The target, a RidA family protein from Paraburkholderia pallida: MEKQQPSKQVRQYIKRDAAQARAFSPAVITQGGRIVWLAGQTVVEDANGKSLAGDFIGQANEVFARIGKTLEQAGGTLADIVTMTVSITDARFGDQFTKVRKEIFGDNFPASALITVAGLAKPEMLVEVQAIAVVD

The starting binder, a nanobody of 116 residues: EVQLQASGGGLVQAGGSLRLSCAASRSNLYLFPQGWYRQAPGKQRELVASIAPSGSTNYPDSVKGRFAISRDNAENTVYLQMNSLKPEDTAVYYCNTKLGRGENFWGQGTQVTVSS

The predicted pose of the binder on its target:
Amino acid sequence: MEKQQPSKQVRQYIKRDAAQARAFSPAVITQGGRIVWLAGQTVVEDANGKSLAGDFIGQANEVFARIGKTLEQAGGTLADIVTMTVSITDARFGDQFTKVRKEIFGDNFPASALITVAGLAKPEMLVEVQAIAVVD
Amino acid sequence: EVQLQASGGGLVQAGGSLRLSCAASRSNLYLFPQGWYRQAPGKQRELVASIAPSGSTNYPDSVKGRFAISRDNAENTVYLQMNSLKPEDTAVYYCNTKLGRGENFWGQGTQVTVSS
Repeated sequence: MEKQQPSKQVRQYIKRDAAQARAFSPAVITQGGRIVWLAGQTVVEDANGKSLAGDFIGQANEVFARIGKTLEQAGGTLADIVTMTVSITDARFGDQFTKVRKEIFGDNFPASALITVAGLAKPEMLVEVQAIAVVD
Repeated sequence: EVQLQASGGGLVQAGGSLRLSCAASRSNLYLFPQGWYRQAPGKQRELVASIAPSGSTNYPDSVKGRFAISRDNAENTVYLQMNSLKPEDTAVYYCNTKLGRGENFWGQGTQVTVSS
């Protein structure tokens, strides 16, 4: 008779209602695995080379698409992200970013800082995401 | 939550073809691994096709060259083209996506029956 009783404490999300409403966790606890240190990513064209200038949600989705492709090479997915720093160029993009993140992560959100900056490396860049993931 | 709806199953003669479709309730599921599984009565559910976010595909030897997974991100749909069907392909076919740390979300299955 097989019984799976061990506490699976590989990853644990510390949650708070206000943080859940904004699609982040106050903390994420991990033990074991491989740490993946991701560079900050910006994407201003979709997969077909069409410009995403002025398209915040499009840029955010394609940023996550690029991060996901990088994590695939490490054997992981976007769900393996533990924490992220998000830079946006206008505070009014904050709610849009929260919506995108809710759709991607469901109920188990990474830790996060969401920061409005004066600008990014090019004027058409509206969002940059730098993340750390833990992959098995 | 994520809702997946598999369709396109039916009865077909050996050697025939079917195309299964999996419509998803969210437009961004292409950011995650997606796949097709099948389960015959009394057997374990087994992978028959997968597609990674990069577009890379994978198939077990039992269906390689006969089955092809594809997706249309604009239509939010994943397809399974099944050619040269054999009675051994008879099963309920399920689409899935992997969210979370290996967590699978399953669609409702569609029955495929291949008669000799």

Residues are numbered sequentially along each chain, not by an antibody scheme. The site is largely helical. Target F64, A65, L78 and I104 form a hydrophobic patch beneath the binder's CDR1 loop, and acidic target residues lie around it: E103 by CDR1, E72 by CDR2, and D80 and D136 by CDR3. All structures and changes in binding described here are computed predictions, not laboratory measurements. The starting binder serves as the first lead.

## Mutant 1

In L31->Q + G100->S, the original leucine rests on the hydrophobic patch, and the glycine grazes target A79. Predicted affinity decreases relative to the current lead. No reliable pose emerges, but a polar amide plausibly suits the patch less well than leucine.

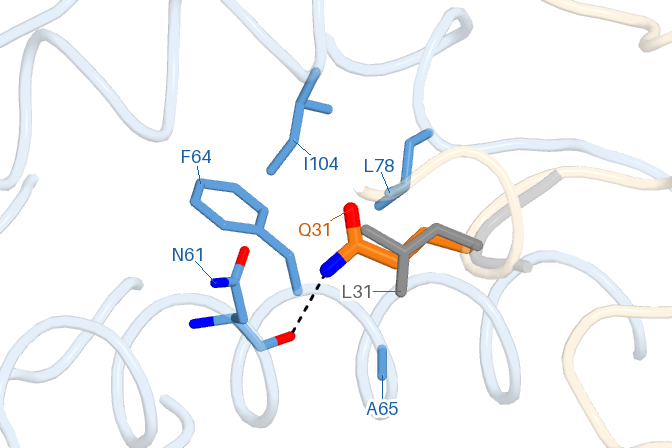
L31->Q near target F64, A65, L78 and I104, with the old side chain gray, the new one orange and target residues blue. Only one of the repeated predictions is pictured each time, with dashes for its possible hydrogen bonds; the description keeps to bonds found in a majority of the models.

## Mutant 2

N28->Y + A52->Y + P53->K + S56->K replaces residues that only brush the target, N28 at target E103 and I104 and the others around target E72. Were the binder to take these on, the expected result would be a loss of binding. Its placement is uncertain, so contacts offer no explanation.

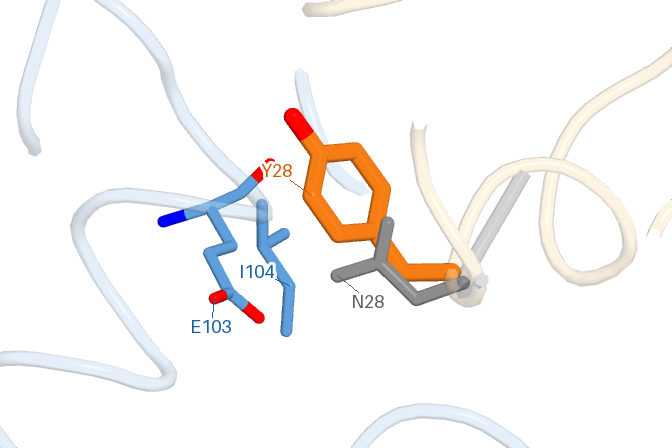
N28->Y, laid onto the earlier pose, beside target E103 and I104.

## Mutant 3

R26->L + S56->T removes an arginine that hydrogen-bonds to the backbone of target E103 and a serine that skims target E72. For this binder, the pair is predicted to hinder binding. The pose is unresolved, although leucine's inability to form a side-chain hydrogen bond may matter.

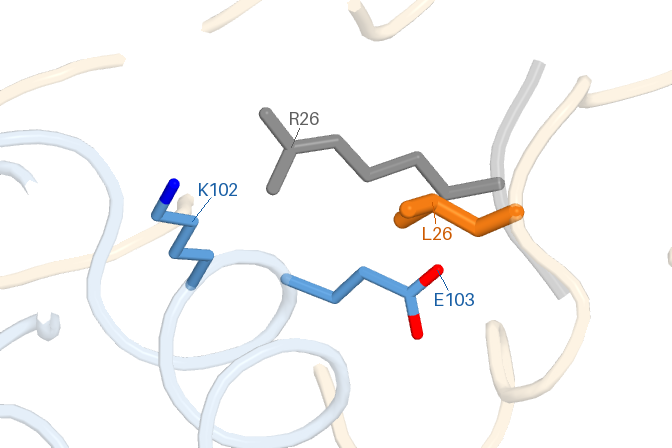
R26->L beside target K102 and E103.

## Mutant 4

In N28->S + A52->Y + S54->N + S56->T, only S54 starts out firmly engaged, through hydrogen bonds to target E72. The mutant's affinity is estimated to be lower than that of the current lead. Without a dependable pose, no single replacement can be blamed.

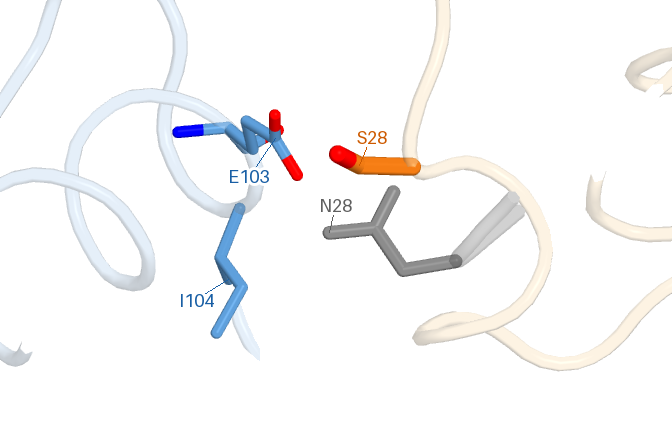
N28->S beside target E103 and I104.

## Mutant 5

N28->R + P53->V alters an asparagine lightly touching target E103 and I104 and a proline lightly touching target K69 and E72. Predicted affinity increases greatly, and this mutant becomes the current lead.

R28 hydrogen-bonds to target N61, lies against target V100 and I104, and forms a salt bridge with target E103. V53 fits against target G68, K69 and E72, with a backbone hydrogen bond to the last, while binder F32 gains contact with target T77. Arginine probably supplies reach that asparagine lacks, and valine offers the backbone NH missing from proline. Their separate contributions are unknown.

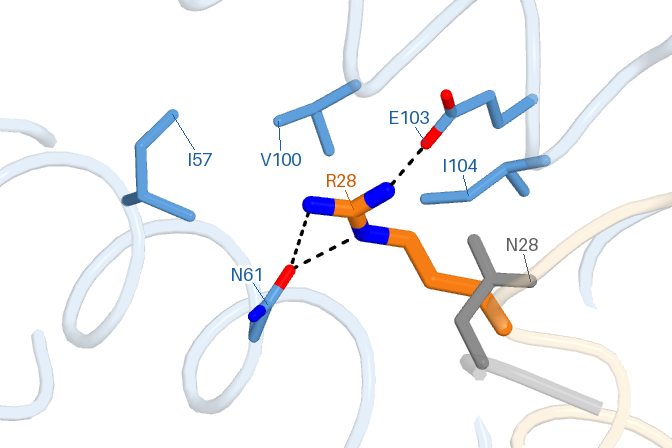
N28->R among target N61, V100, E103 and I104.

## Mutant 6

S27->T + Y30->R + L31->I + R101->T spans two loops. S27 hydrogen-bonds to target E103, Y30 grazes target N61, L31 covers the hydrophobic patch, and R101 forms salt bridges with target D80 and D136. Adopting these replacements would bring a large predicted loss of binding. No trustworthy pose results; lost charge pairing and a poorer fit of isoleucine are both possible causes.

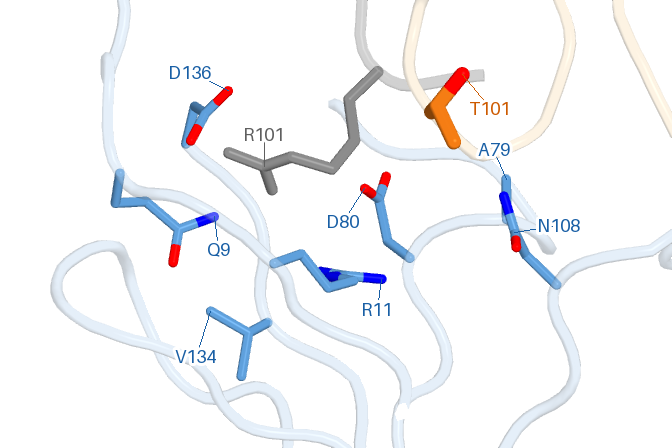
R101->T, laid onto the earlier pose, near target R11, D80 and D136.

## Mutant 7

Before A52->R + L99->F + G100->R + G102->S, A52 just reaches target E72, L99 and G100 just reach target A79, and G102 has no stable contact. The combination is predicted to help binding and is carried forward.

R52 forms a salt bridge with target E72, and the F99 backbone hydrogen-bonds to target T77. R100 pairs with target D80 and D136 while lying against target A79 and the like-charged R11. Binder R101 in turn gives up target R11 and D136. Better pairing with the acidic rim may underlie the gain.

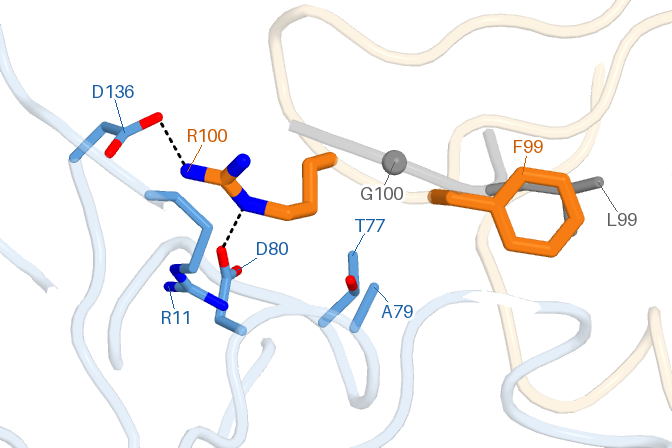
G100->R + L99->F near target R11, T77, A79, D80 and D136.

## Mutant 8

R28->W + F32->L replaces the arginine bonded to target N61 and a phenylalanine spanning target T77, L78, A79 and I104. Affinity is estimated to be far lower than that of the current lead. W28 engages target E103 and I104 but misses target N61 and V100, and L32 keeps only target T77. Binder R26 also leaves target G106. Thinner hydrophobic coverage and the loss of the bond to target N61 are likely contributors.

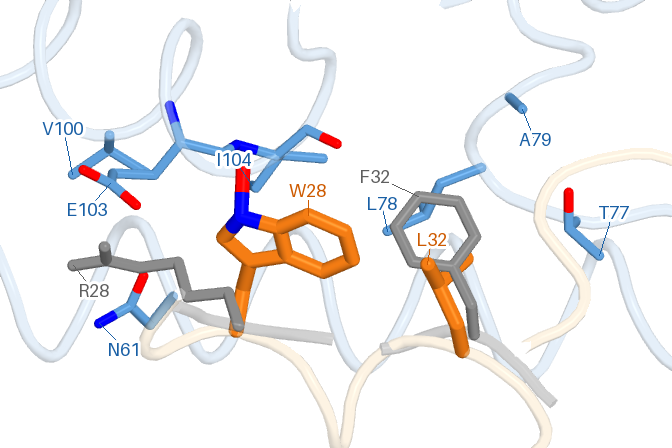
R28->W + F32->L among target N61, T77, L78, E103 and I104.

## Mutant 9

R26->G + F32->D + P33->V + V53->A affects R26 at target E103 and G106, F32 on the hydrophobic patch, P33 at target T77, and V53 at target G68, K69 and E72. Computed affinity falls sharply, and the binder cannot be placed reliably. A carboxylate on a nonpolar surface is probably costly, as may be the shortened side chains.

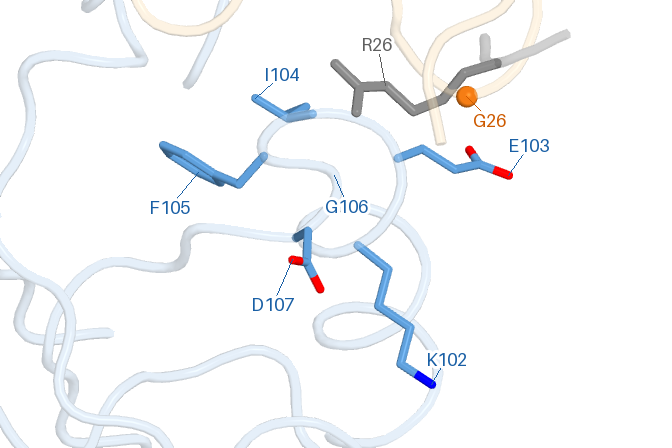
R26->G, laid onto the earlier pose, near target E103 and G106.

## Mutant 10

S27->I + R28->H changes the hydrogen-bond partners of target E103 and N61, respectively. Were the binder to take on both, a large loss of binding would be expected. I27 scarcely reaches target E103, and H28 bonds to that glutamate instead of spanning target N61, V100 and I104. Binder R26 loses its contacts too, suggesting that this stretch of CDR1 acts as a unit.

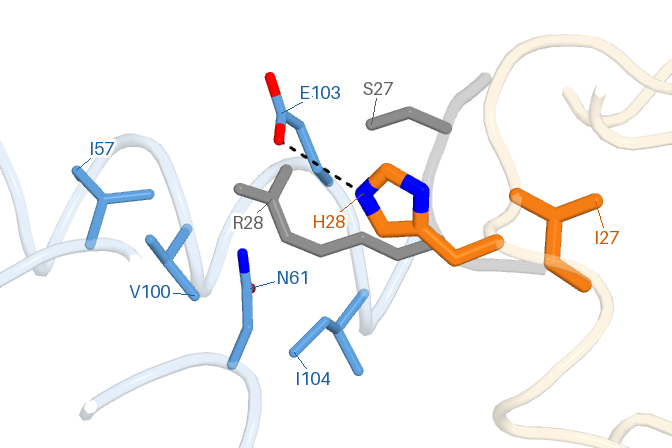
R28->H + S27->I near target N61, V100, E103 and I104.

## Mutant 11

In S54->N + T57->K, the serine's backbone bonds to target E72, while the threonine has no persistent contact. For this binder, the pair is predicted to help binding, and it enters the current lead. N54 keeps the backbone bond and K57 finds no steady partner, so the contacts do not explain the gain.

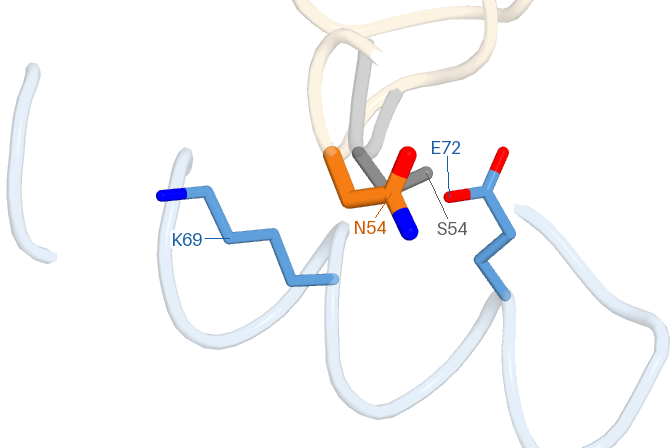
S54->N beside target K69 and E72.

## Mutant 12

Y30->A + L31->D + R52->L + F99->H involves Y30 near target N61, L31 on the hydrophobic patch, R52 against target E72, and F99, which now rests on target A79 and F105. Affinity is estimated to be far below that of the current lead. No clear pose is available, but burying aspartate in the patch is a likely penalty.

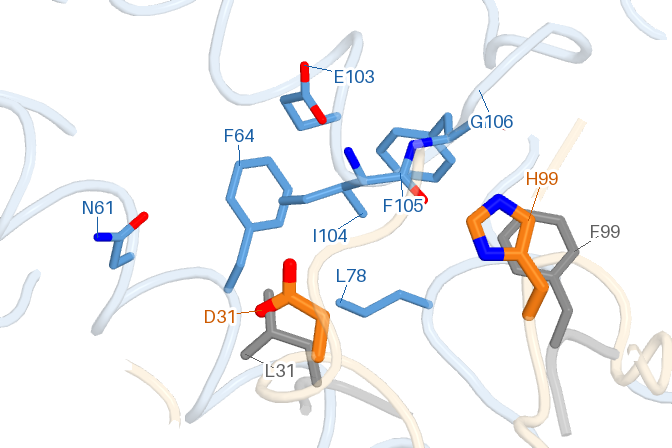
L31->D + F99->H, laid onto the earlier pose, near target F64, L78, I104 and F105.

## Mutant 13

S27->T + L31->K + R52->D + F99->Y revisits the same leucine, arginine and phenylalanine contacts, along with the serine bonded to target E103. Predicted affinity decreases greatly, again without a settled pose. Plausibly, the patch tolerates positive charge no better than negative, and D52 repels target E72.

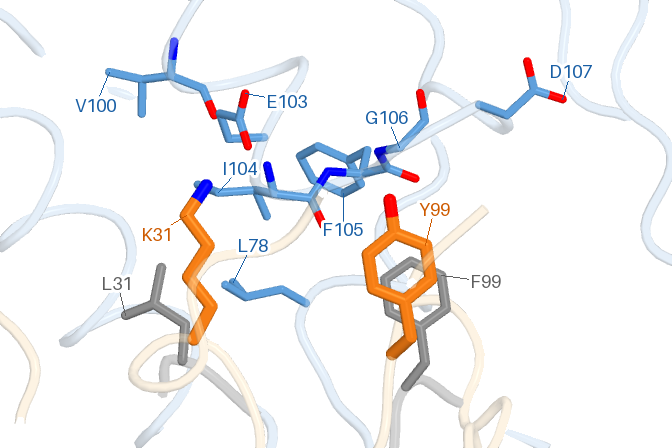
L31->K + F99->Y, laid onto the earlier pose, near target L78, I104 and F105.

## Mutant 14

S27->G + P33->I replaces the serine holding target E103 and a proline now only brushing target E72 and T77. The modelled result is a large loss of binding. G27 loses the hydrogen bonds, I33 adds nothing, and binder R26 and R28 release target E103 and V100, respectively. Binder E1 approaches the like-charged target D107, although R101 regains target D136. Glycine may loosen the whole CDR1 segment.

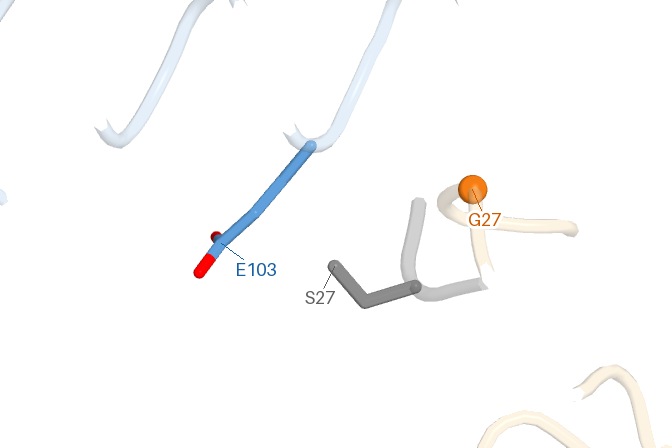
S27->G beside target E103, with the old binder laid onto the new pose.

## Mutant 15

R28->P + V53->F exchanges the arginine spanning target N61, V100 and I104 and the valine seated at target G68, K69 and E72. The pair is predicted to hinder binding severely. The geometry is uncertain, but proline cannot match arginine's reach, and phenylalanine may be too bulky against the helix.

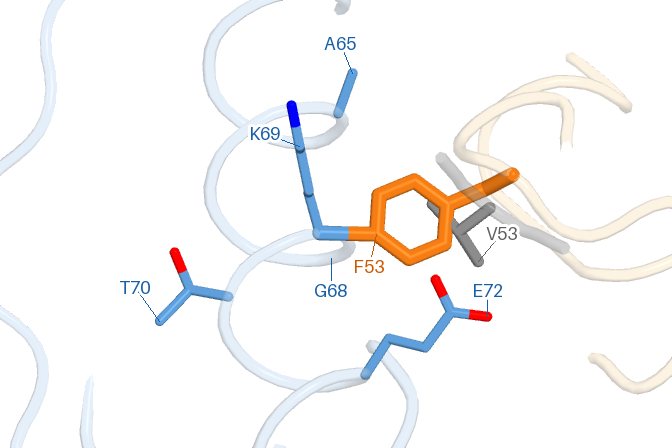
V53->F near target A65, G68, K69 and E72.

## Mutant 16

In Y30->V + F99->L, the tyrosine grazes target N61 and the phenylalanine lies on target A79 and F105. Affinity is estimated to be far lower than that of the current lead. V30 makes no stable contact, and L99 keeps only the backbone bond to target T77. Binder R26 and S27 lose hydrogen bonds to target E103, although R28 now touches it. One or both aromatic rings may help position the loops.

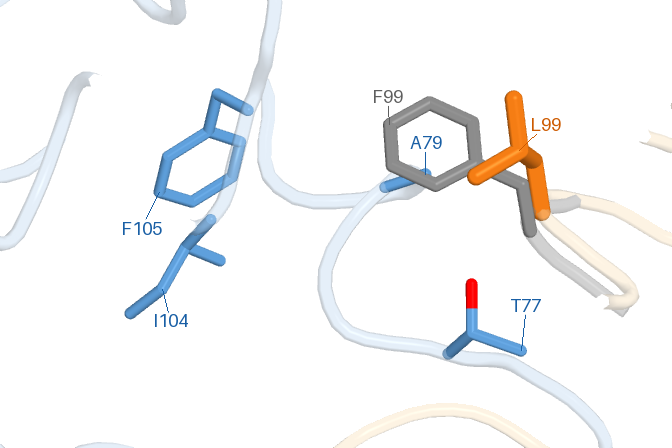
F99->L near target T77, A79, I104 and F105.

## What the target favors

The best design overall is mutant 11, predicted to bind far better than the start and with a confidently modelled interface. It carries N28->R + A52->R + P53->V + S54->N + T57->K + L99->F + G100->R + G102->S.

Its sequence: EVQLQASGGGLVQAGGSLRLSCAASRSRLYLFPQGWYRQAPGKQRELVASIRVNGSKNYPDSVKGRFAISRDNAENTVYLQMNSLKPEDTAVYYCNTKFRRSENFWGQGTQVTVSS

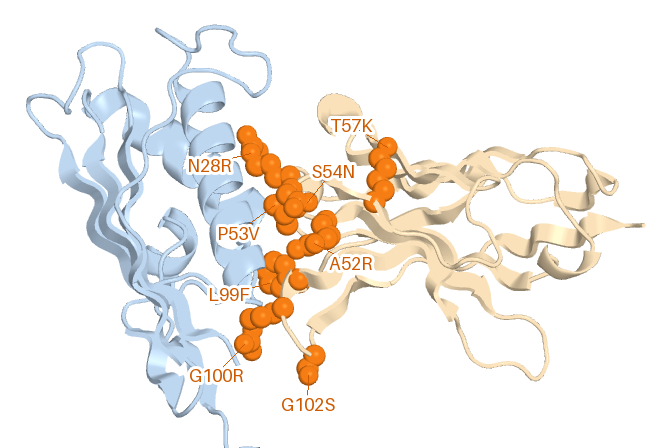
The final complex, with the target pale blue, the binder pale orange and side chains that differ from the start as orange spheres.

The predictions favor a nonpolar centre, with binder L31 and F32 covering the hydrophobic patch and F99 on target A79 and F105. Around it they favor hydrogen-bond donors and long, positive side chains: R26 and S27 at target E103, R28 reaching target N61, and R100 pairing with target D80 and D136. At target E72, the preferred arrangement combines R52 with backbone hydrogen bonds from a compact V53 and from N54.

They disfavor polar or charged residues at binder position 31, smaller or acidic ones at 32, and replacements that disturb the hydrogen bonds of positions 26 to 28. Because every mutant combines replacements, each of these preferences remains an inference.